The target is a response regulator receiver domain-containing protein from Polyangia. Its binding site spans a helix bearing both acidic and hydrophobic side chains, and a neighboring proline-rich stretch that leads into another helix.

Target sequence: MAHPGVVFLDDDKDLRDLFVDVVALLAERECLTVGSVDELVHNRKQVLGADLVILDINLGPGLPSGLDAYKWLREQNYRGQVVFLTGHAASHPLVAEARQFAGVRVYEKPLPVPTIARLLEREPD

The starting design is a helical minibinder of 94 residues: LGPGMSKKELSIASDRILERVIKLLEPLMSDAGLIKFLEDFKEAAEKAAARGNRLAAEVAEATDELLNILKNQGVPPGEALEQLLRRRRARRGD

Computed backbone of the complex, before any changes:
Amino acid sequence: MAHPGVVFLDDDKDLRDLFVDVVALLAERECLTVGSVDELVHNRKQVLGADLVILDINLGPGLPSGLDAYKWLREQNYRGQVVFLTGHAASHPLVAEARQFAGVRVYEKPLPVPTIARLLEREPD
Amino acid sequence: LGPGMSKKELSIASDRILERVIKLLEPLMSDAGLIKFLEDFKEAAEKAAARGNRLAAEVAEATDELLNILKNQGVPPGEALEQLLRRRRARRGD
């Protein structure tokens, strides 16, 4: 059964489209992009089948954040790799909270290409 | 990607990828940082091309041309992109 290997959550459509192109180009892997936590949850089956989930922390004012997405993934017993992206300063409260989760890395936008390539080459345990 | 794409279609697709890269990253990075990103991007595309990815081969070629414009002419990234696209459209006969 073919699952998307990578899920990318970001509210910016242009960034989602770029990331799809980059993943296809560099790793020839399928990438599911979603613009909100609601969309992520609606795609539960595909999301839980991926070995990498990349979560933008800030998804817009008044909306659930990437931290809410992470908490949902933990509730689902997701076993793949999760990383956060942020455009926020390191001191931002949501970034500080994200850094407290064990085993989850926080990257600043934009991701360097070697980092993207490395993340795409990882396999789930 | 697009298996069965013509050379012209691959050229257009690679241009659109670079256009997206420049427009999204230019406001986020210094010119030196963007050049470094593009150098790494070119290298990654070259690796994918070596595995037979035809679109990656076009992307690597286009990125190399963009880097040459940026480094040799010292123009802003947006202008370099416009020059690149103009040259590539002319080669395609657009």

Binding has not been measured, and every structure and effect described here comes from a model that predicts structures. Each variant makes one replacement in the current lead, initially the starting design, and is compared with that lead.

## Phenylalanine at position 20

Arg20, in the binder's first helix, forms a salt bridge with target Asp21 and lies against target Asp17 and Leu18. What does Arg20Phe do?

The predicted effect is strongly negative. The model cannot place this variant on the target with confidence, so there are no new contacts to interpret. Removing the positive charge beside two aspartates is a likely cause.

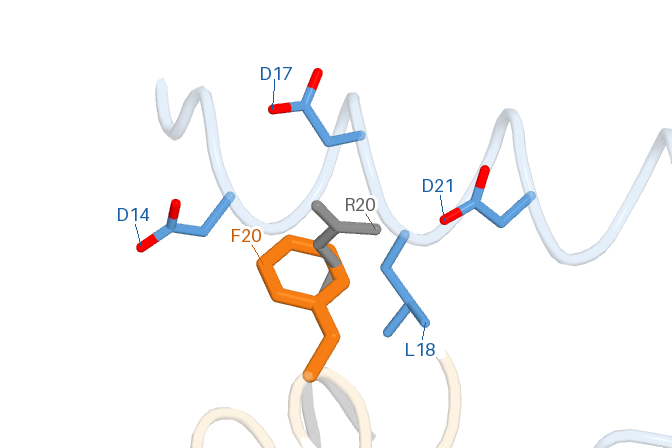
Arg20Phe is shown with the old side chain in gray, the new one in orange, and target Asp14, Asp17, Leu18 and Asp21 in blue. Dashes in these pictures mark polar contacts in a single prediction; only those that persist from model to model count as bonds in the text.

## Tryptophan at position 20

How does the binder fare with Arg20Trp, which exchanges the same salt-bridging arginine for a larger ring system?

This variant underperforms in silico by a wide margin. Trp20 only grazes target Leu18 and Asp21, and binder Ala44 loses contact with target Leu26. Aromatic bulk appears to be a poor substitute for a charge pair here.

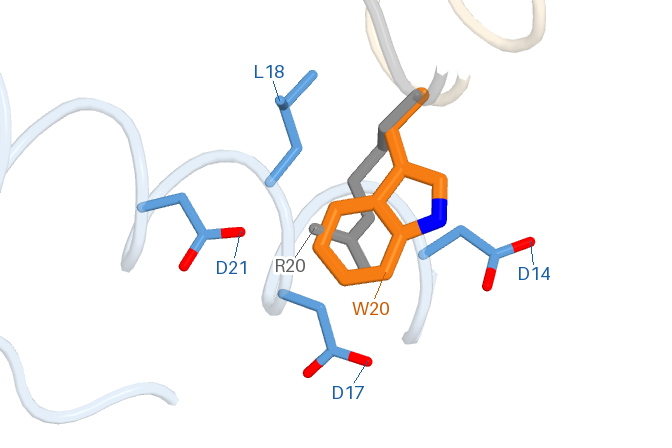
Arg20Trp is shown beside target Asp14, Asp17, Leu18 and Asp21.

## Glutamate at position 73

Gln73, in the binder's third helix, has no lasting contact with the target. What follows from giving it a negative charge with Gln73Glu?

The replacement is predicted to be tolerated, with no clear gain, so the starting design remains the current lead. Glu73 also stays clear of the target, which probably explains why its charge matters little.

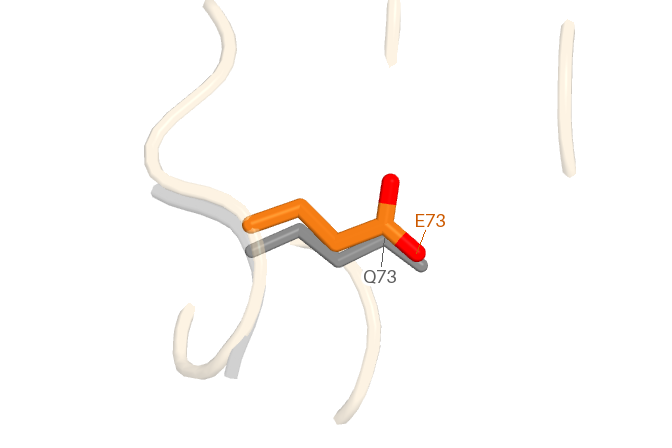
Gln73Glu is shown with no target residue near enough to draw.

## Tryptophan at position 40

Asp40, in the binder's second helix, rests against target Val113 and Pro114. What happens with Asp40Trp?

The variant is predicted to bind far more weakly. Trp40 touches target Leu26, Val113 and Ala117 but not Pro114, while binder Arg20 parts from target Asp17 and binder Phe41 from target Val113. The large ring may find hydrophobic neighbors at the price of unsettling the rest of the interface.

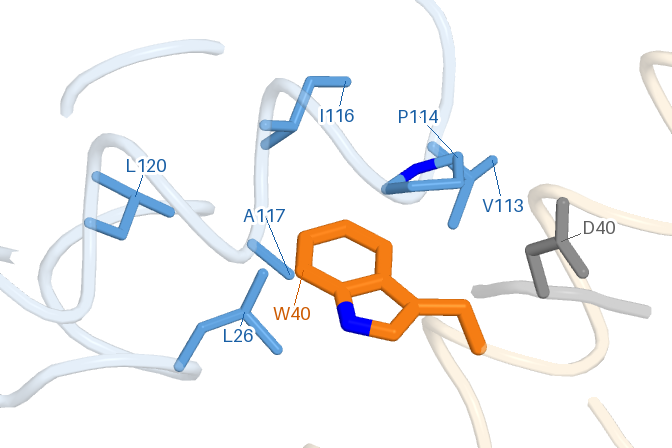
Asp40Trp is shown among target Leu26, Val113, Pro114, Ile116, Ala117 and Leu120.

## Lysine at position 20

What comes of Arg20Lys, which puts a different basic side chain where arginine meets target Asp17, Leu18 and Asp21?

It outperforms the starting design in silico and becomes the current lead. Lys20 keeps the salt bridge to target Asp21 and the contact with Leu18, though not the one with Asp17. Taken with the two aromatic variants, this suggests that the position needs a positive charge. The contacts do not explain why lysine is preferred to arginine.

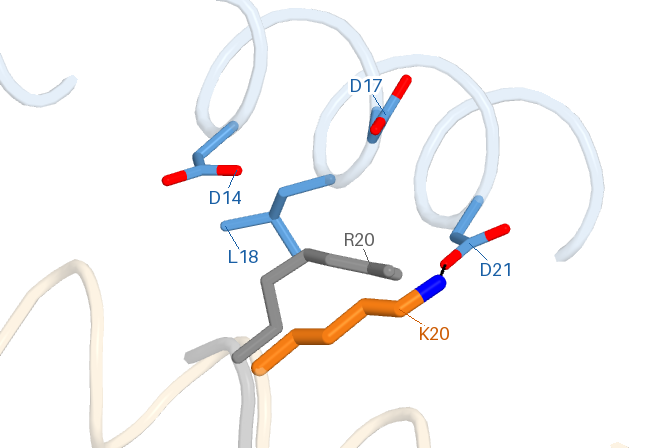
Arg20Lys is shown near target Asp14, Asp17, Leu18 and Asp21.

## Tryptophan at position 37

Phe37, in the binder's second helix, sits against target Val113. How does Phe37Trp change the prediction?

The predicted effect is positive, and the replacement joins Lys20 in the current lead. Trp37 still touches target Val113 and adds a hydrogen bond to the backbone of target Leu111. Elsewhere, binder Lys23 gains a salt bridge with target Asp14. Tryptophan's ring NH, which phenylalanine lacks, probably suits a spot where an available backbone carbonyl lies beside a hydrophobic side chain.

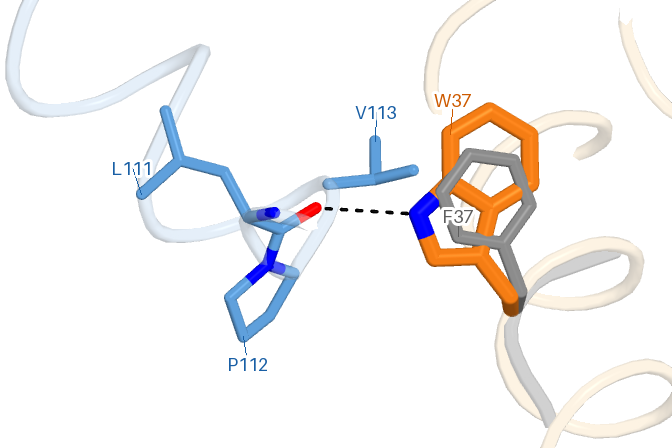
Phe37Trp is shown with target Leu111, Pro112 and Val113.

## Methionine at position 37

With binder Trp37 now engaging target Leu111 and Val113, what is the effect of Trp37Met?

By the model, this variant is less likely to bind, so Trp37 stays. Met37 reaches target Val113 but makes no hydrogen bond to Leu111. The contact of binder Ile17 with target Asp21 disappears, as does the salt bridge from binder Lys23 to target Asp14. Hydrophobic contact alone seems to supply only part of what tryptophan offers.

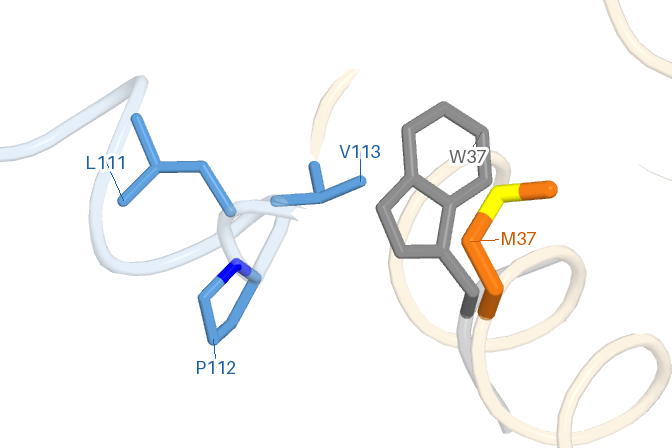
Trp37Met is shown next to target Leu111, Pro112 and Val113.

## Phenylalanine at position 25

The binder's Leu25, in its first helix, touches target Pro110. What does an aromatic ring do there, in Leu25Phe?

Predicted binding is about the same, and the current lead is kept. Phe25 spans target Leu18 and Pro110, and binder Val21 also settles against Leu18, but binder Ala44 loses target Leu26. The gains and the loss may offset one another.

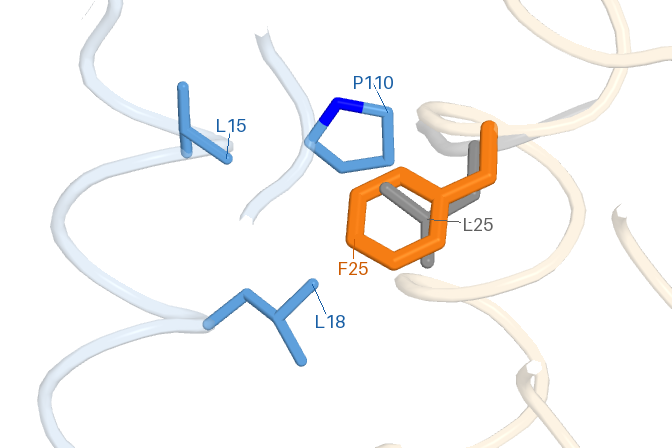
Binder Leu25Phe is shown with target Leu15, Leu18 and Pro110.

## Isoleucine at position 24

Leu24, in the binder's first helix, lies against target Asp14, Leu15 and Leu18. Does moving its branch point with Leu24Ile matter?

The variant performs on a par with the current lead in silico and is not carried forward. Ile24 touches the same target residues, and binder Leu25 picks up target Leu18. These two equally sized side chains appear interchangeable here.

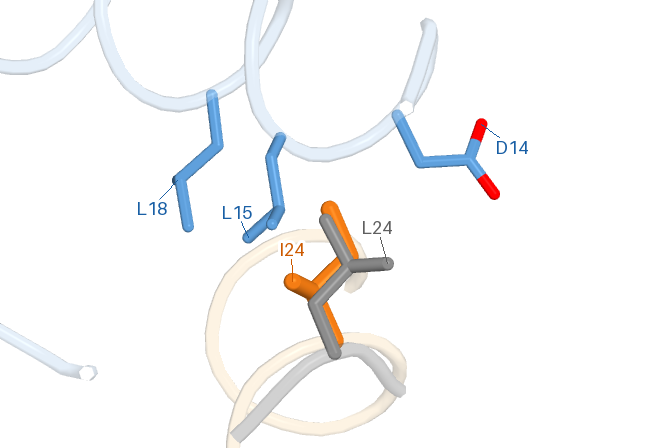
Leu24Ile is shown beside target Asp14, Leu15 and Leu18.

## Methionine at position 21

Val21, in the binder's first helix, only brushes target Leu18. What happens when Val21Met lengthens it?

The predicted effect is neutral, so valine stays. Met21 makes fuller contact with target Leu18, and binder Leu28 reaches target Lys109, while binder Phe41 trades target Val113 for Leu26. The packing seems to be redistributed without becoming more favorable.

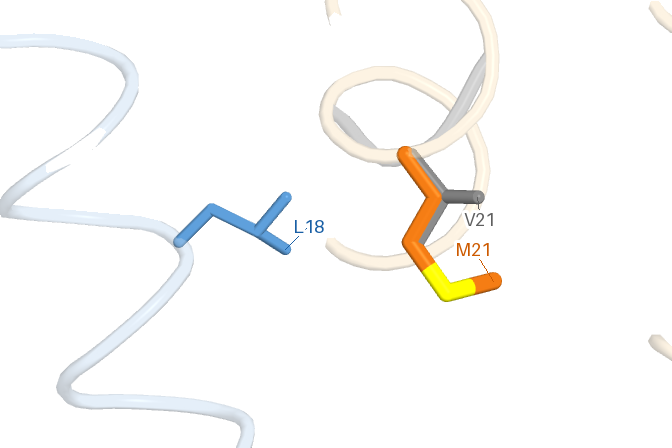
Val21Met is shown with target Leu18.

## Alanine at position 41

Phe41, in the binder's second helix, touches both target Leu25 and Val113. How does Phe41Ala fare?

The replacement is predicted to be damaging and is dropped. Ala41 scarcely reaches target Val113. Target Leu25 loses its contact with this position, its contact with binder Ala56 and its backbone hydrogen bond with binder Asn53, although binder Val21 gains target Leu18. The ring probably bridges the two sides of the site and helps keep nearby binder residues seated.

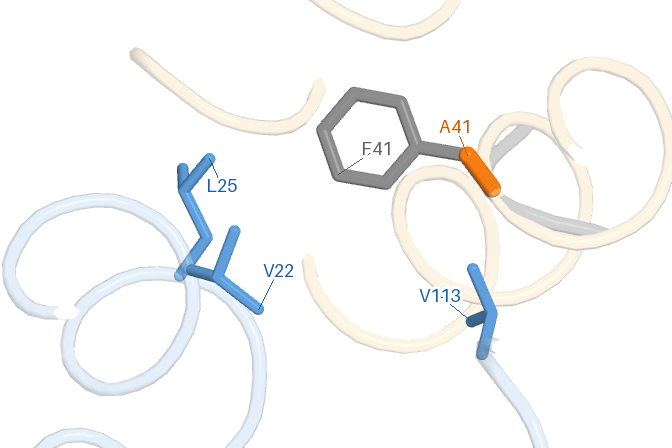
Phe41Ala is shown among target Val22, Leu25 and Val113.

## Alanine at position 71

Lys71, in the binder's third helix, makes no consistent contact with the target. What does Lys71Ala do?

By the model, the variant is about as likely to bind as the current lead, which is retained. Ala71 does not engage the target either, so the lost charge presumably has little role in the interface.

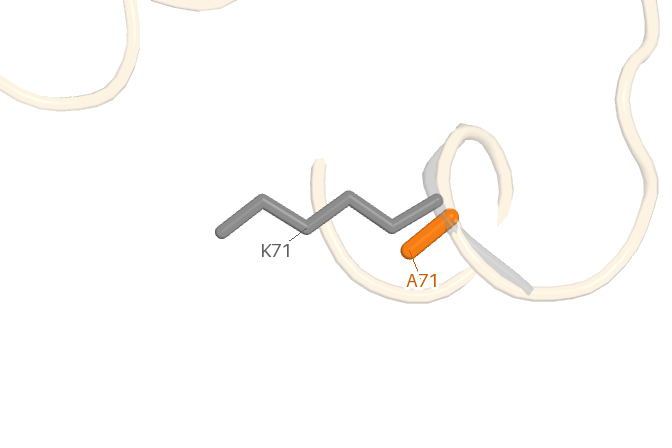
Lys71Ala is shown without target residues, as none lies close enough.

## Isoleucine at position 55

Leu55, in the binder's third helix, leans on target Leu25. What is the result of Leu55Ile?

It is predicted to be tolerated but brings no advantage, so leucine stays. Ile55 makes only glancing contact with target Leu25, and binder Asn53 loses its hydrogen bond to that residue's backbone. Neither interaction appears decisive while the surrounding packing holds.

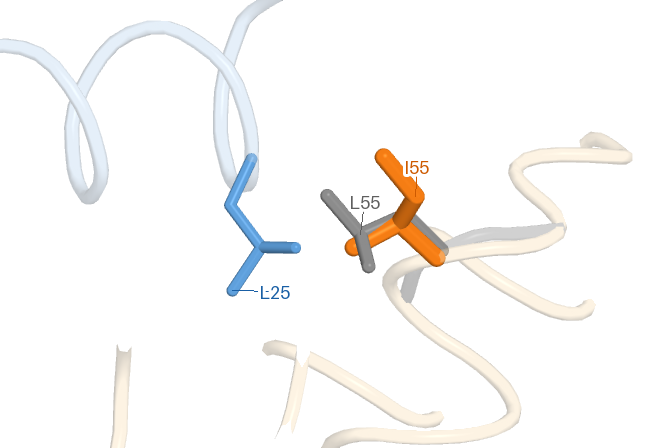
Leu55Ile is shown near target Leu25.

## Alanine at position 24

What happens when Leu24Ala shortens the binder side chain that rests on target Asp14, Leu15 and Leu18?

The variant is predicted to bind more tightly and becomes the current lead, keeping Lys20 and Trp37. Ala24 still touches the same target residues. Binder Lys20 now also packs against target Asp17 and Asp21, and binder Val21 against target Leu18. Since isoleucine makes no clear difference, size is the likely factor: a small side chain may let the two helices sit closer together.

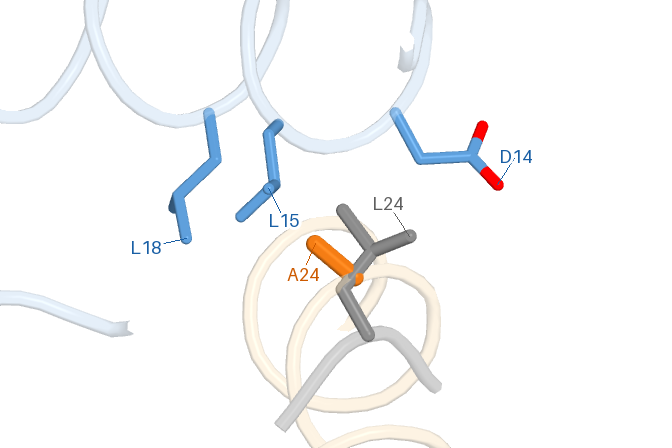
Leu24Ala is shown with target Asp14, Leu15 and Leu18.

## Methionine at position 25

In the current lead, binder Leu25 touches target Leu18 and Pro110. How does the more flexible side chain of Leu25Met compare?

Predicted binding is essentially unchanged, and the replacement is not kept. Met25 holds both contacts, while binder Lys20 loses target Asp17 and binder Phe41 loses target Val113. As with phenylalanine, the position seems to accept another sizable hydrophobic residue.

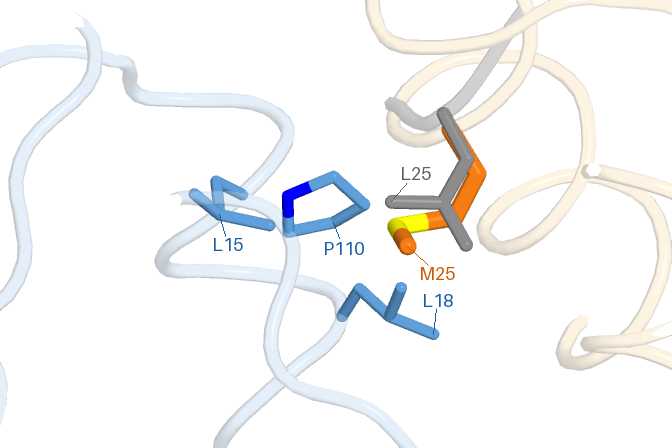
Binder Leu25Met is shown beside target Leu15, Leu18 and Pro110.

## Phenylalanine at position 28

Leu28, at the end of the binder's first helix, contacts target Leu15. What does Leu28Phe bring?

The variant roughly matches the current lead in silico, so leucine remains. Phe28 keeps target Leu15 and extends to Lys109 and Pro110. The contacts do not show why this wider reach yields no predicted benefit.

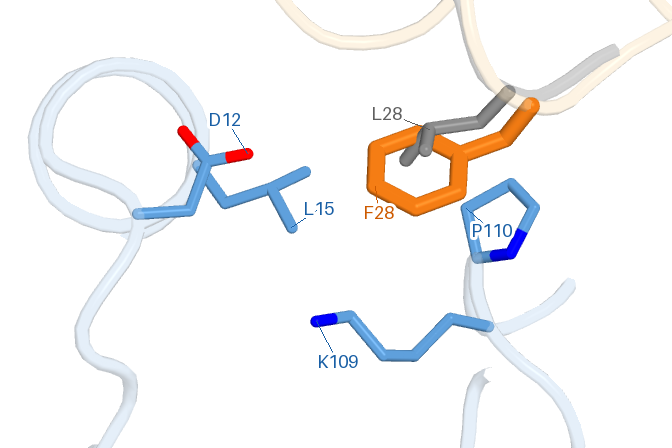
Leu28Phe is shown among target Asp12, Leu15, Lys109 and Pro110.

## Glutamine at position 55

How does the binder respond to Leu55Gln, which puts a polar side chain where leucine meets target Leu25?

The predicted effect is neutral, leaving the current lead in place. Gln55 still lies against target Leu25, and binder Asn53 gains a hydrogen bond to target Glu28. With isoleucine also tolerated, this position appears undemanding.

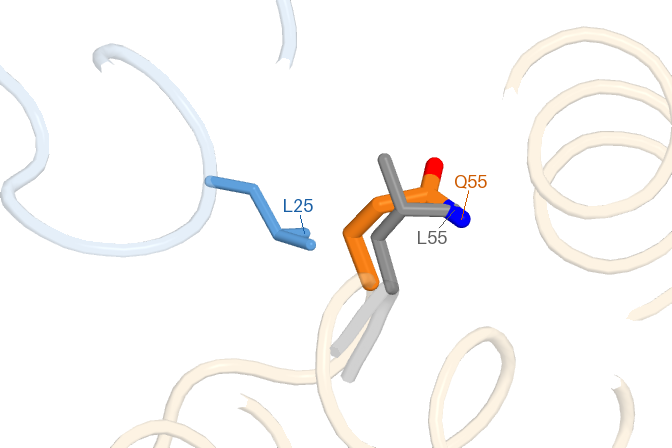
Leu55Gln is shown with target Leu25.

## The best design and what the target wants

The best design of the series is Arg20Lys/Leu24Ala/Phe37Trp, which far outperforms the starting design in silico and has a confidently predicted interface.

Its sequence: LGPGMSKKELSIASDRILEKVIKALEPLMSDAGLIKWLEDFKEAAEKAAARGNRLAAEVAEATDELLNILKNQGVPPGEALEQLLRRRRARRGD

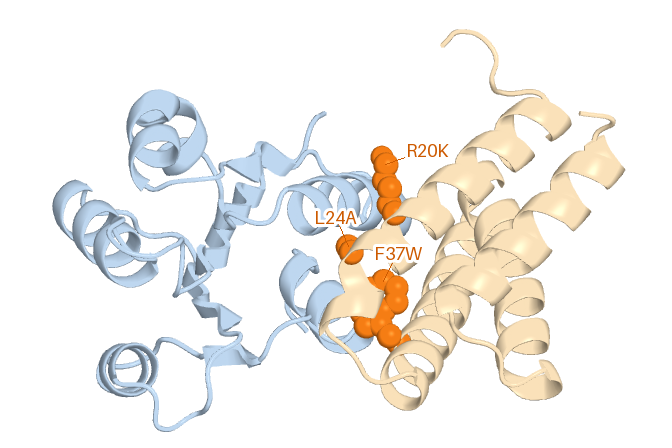
The whole final complex is shown with the target in pale blue, the binder in pale orange and the side chains of Arg20Lys/Leu24Ala/Phe37Trp as orange spheres.

Along the acidic part of the target helix, the predictions favor positive charge and a close fit. Binder position 20 does best with lysine, paired with target Asp21, and binder Lys23 pairs with target Asp14. Position 24 favors a small alanine against target Asp14, Leu15 and Leu18.

On the more hydrophobic part of the site, they favor well-placed aromatic rings. Tryptophan at binder position 37 both covers target Val113 and hydrogen bonds to the backbone of target Leu111, while phenylalanine at position 41 bridges target Leu25 and Val113. Binder positions 21, 25, 28 and 55 accept the alternatives tried without clear gain, even where contacts are added, as do positions 71 and 73 away from the interface.

The changes to avoid, according to the model, are an aromatic ring in place of the charge at position 20, a bulky tryptophan at position 40, and the loss of the ring at position 37 or 41.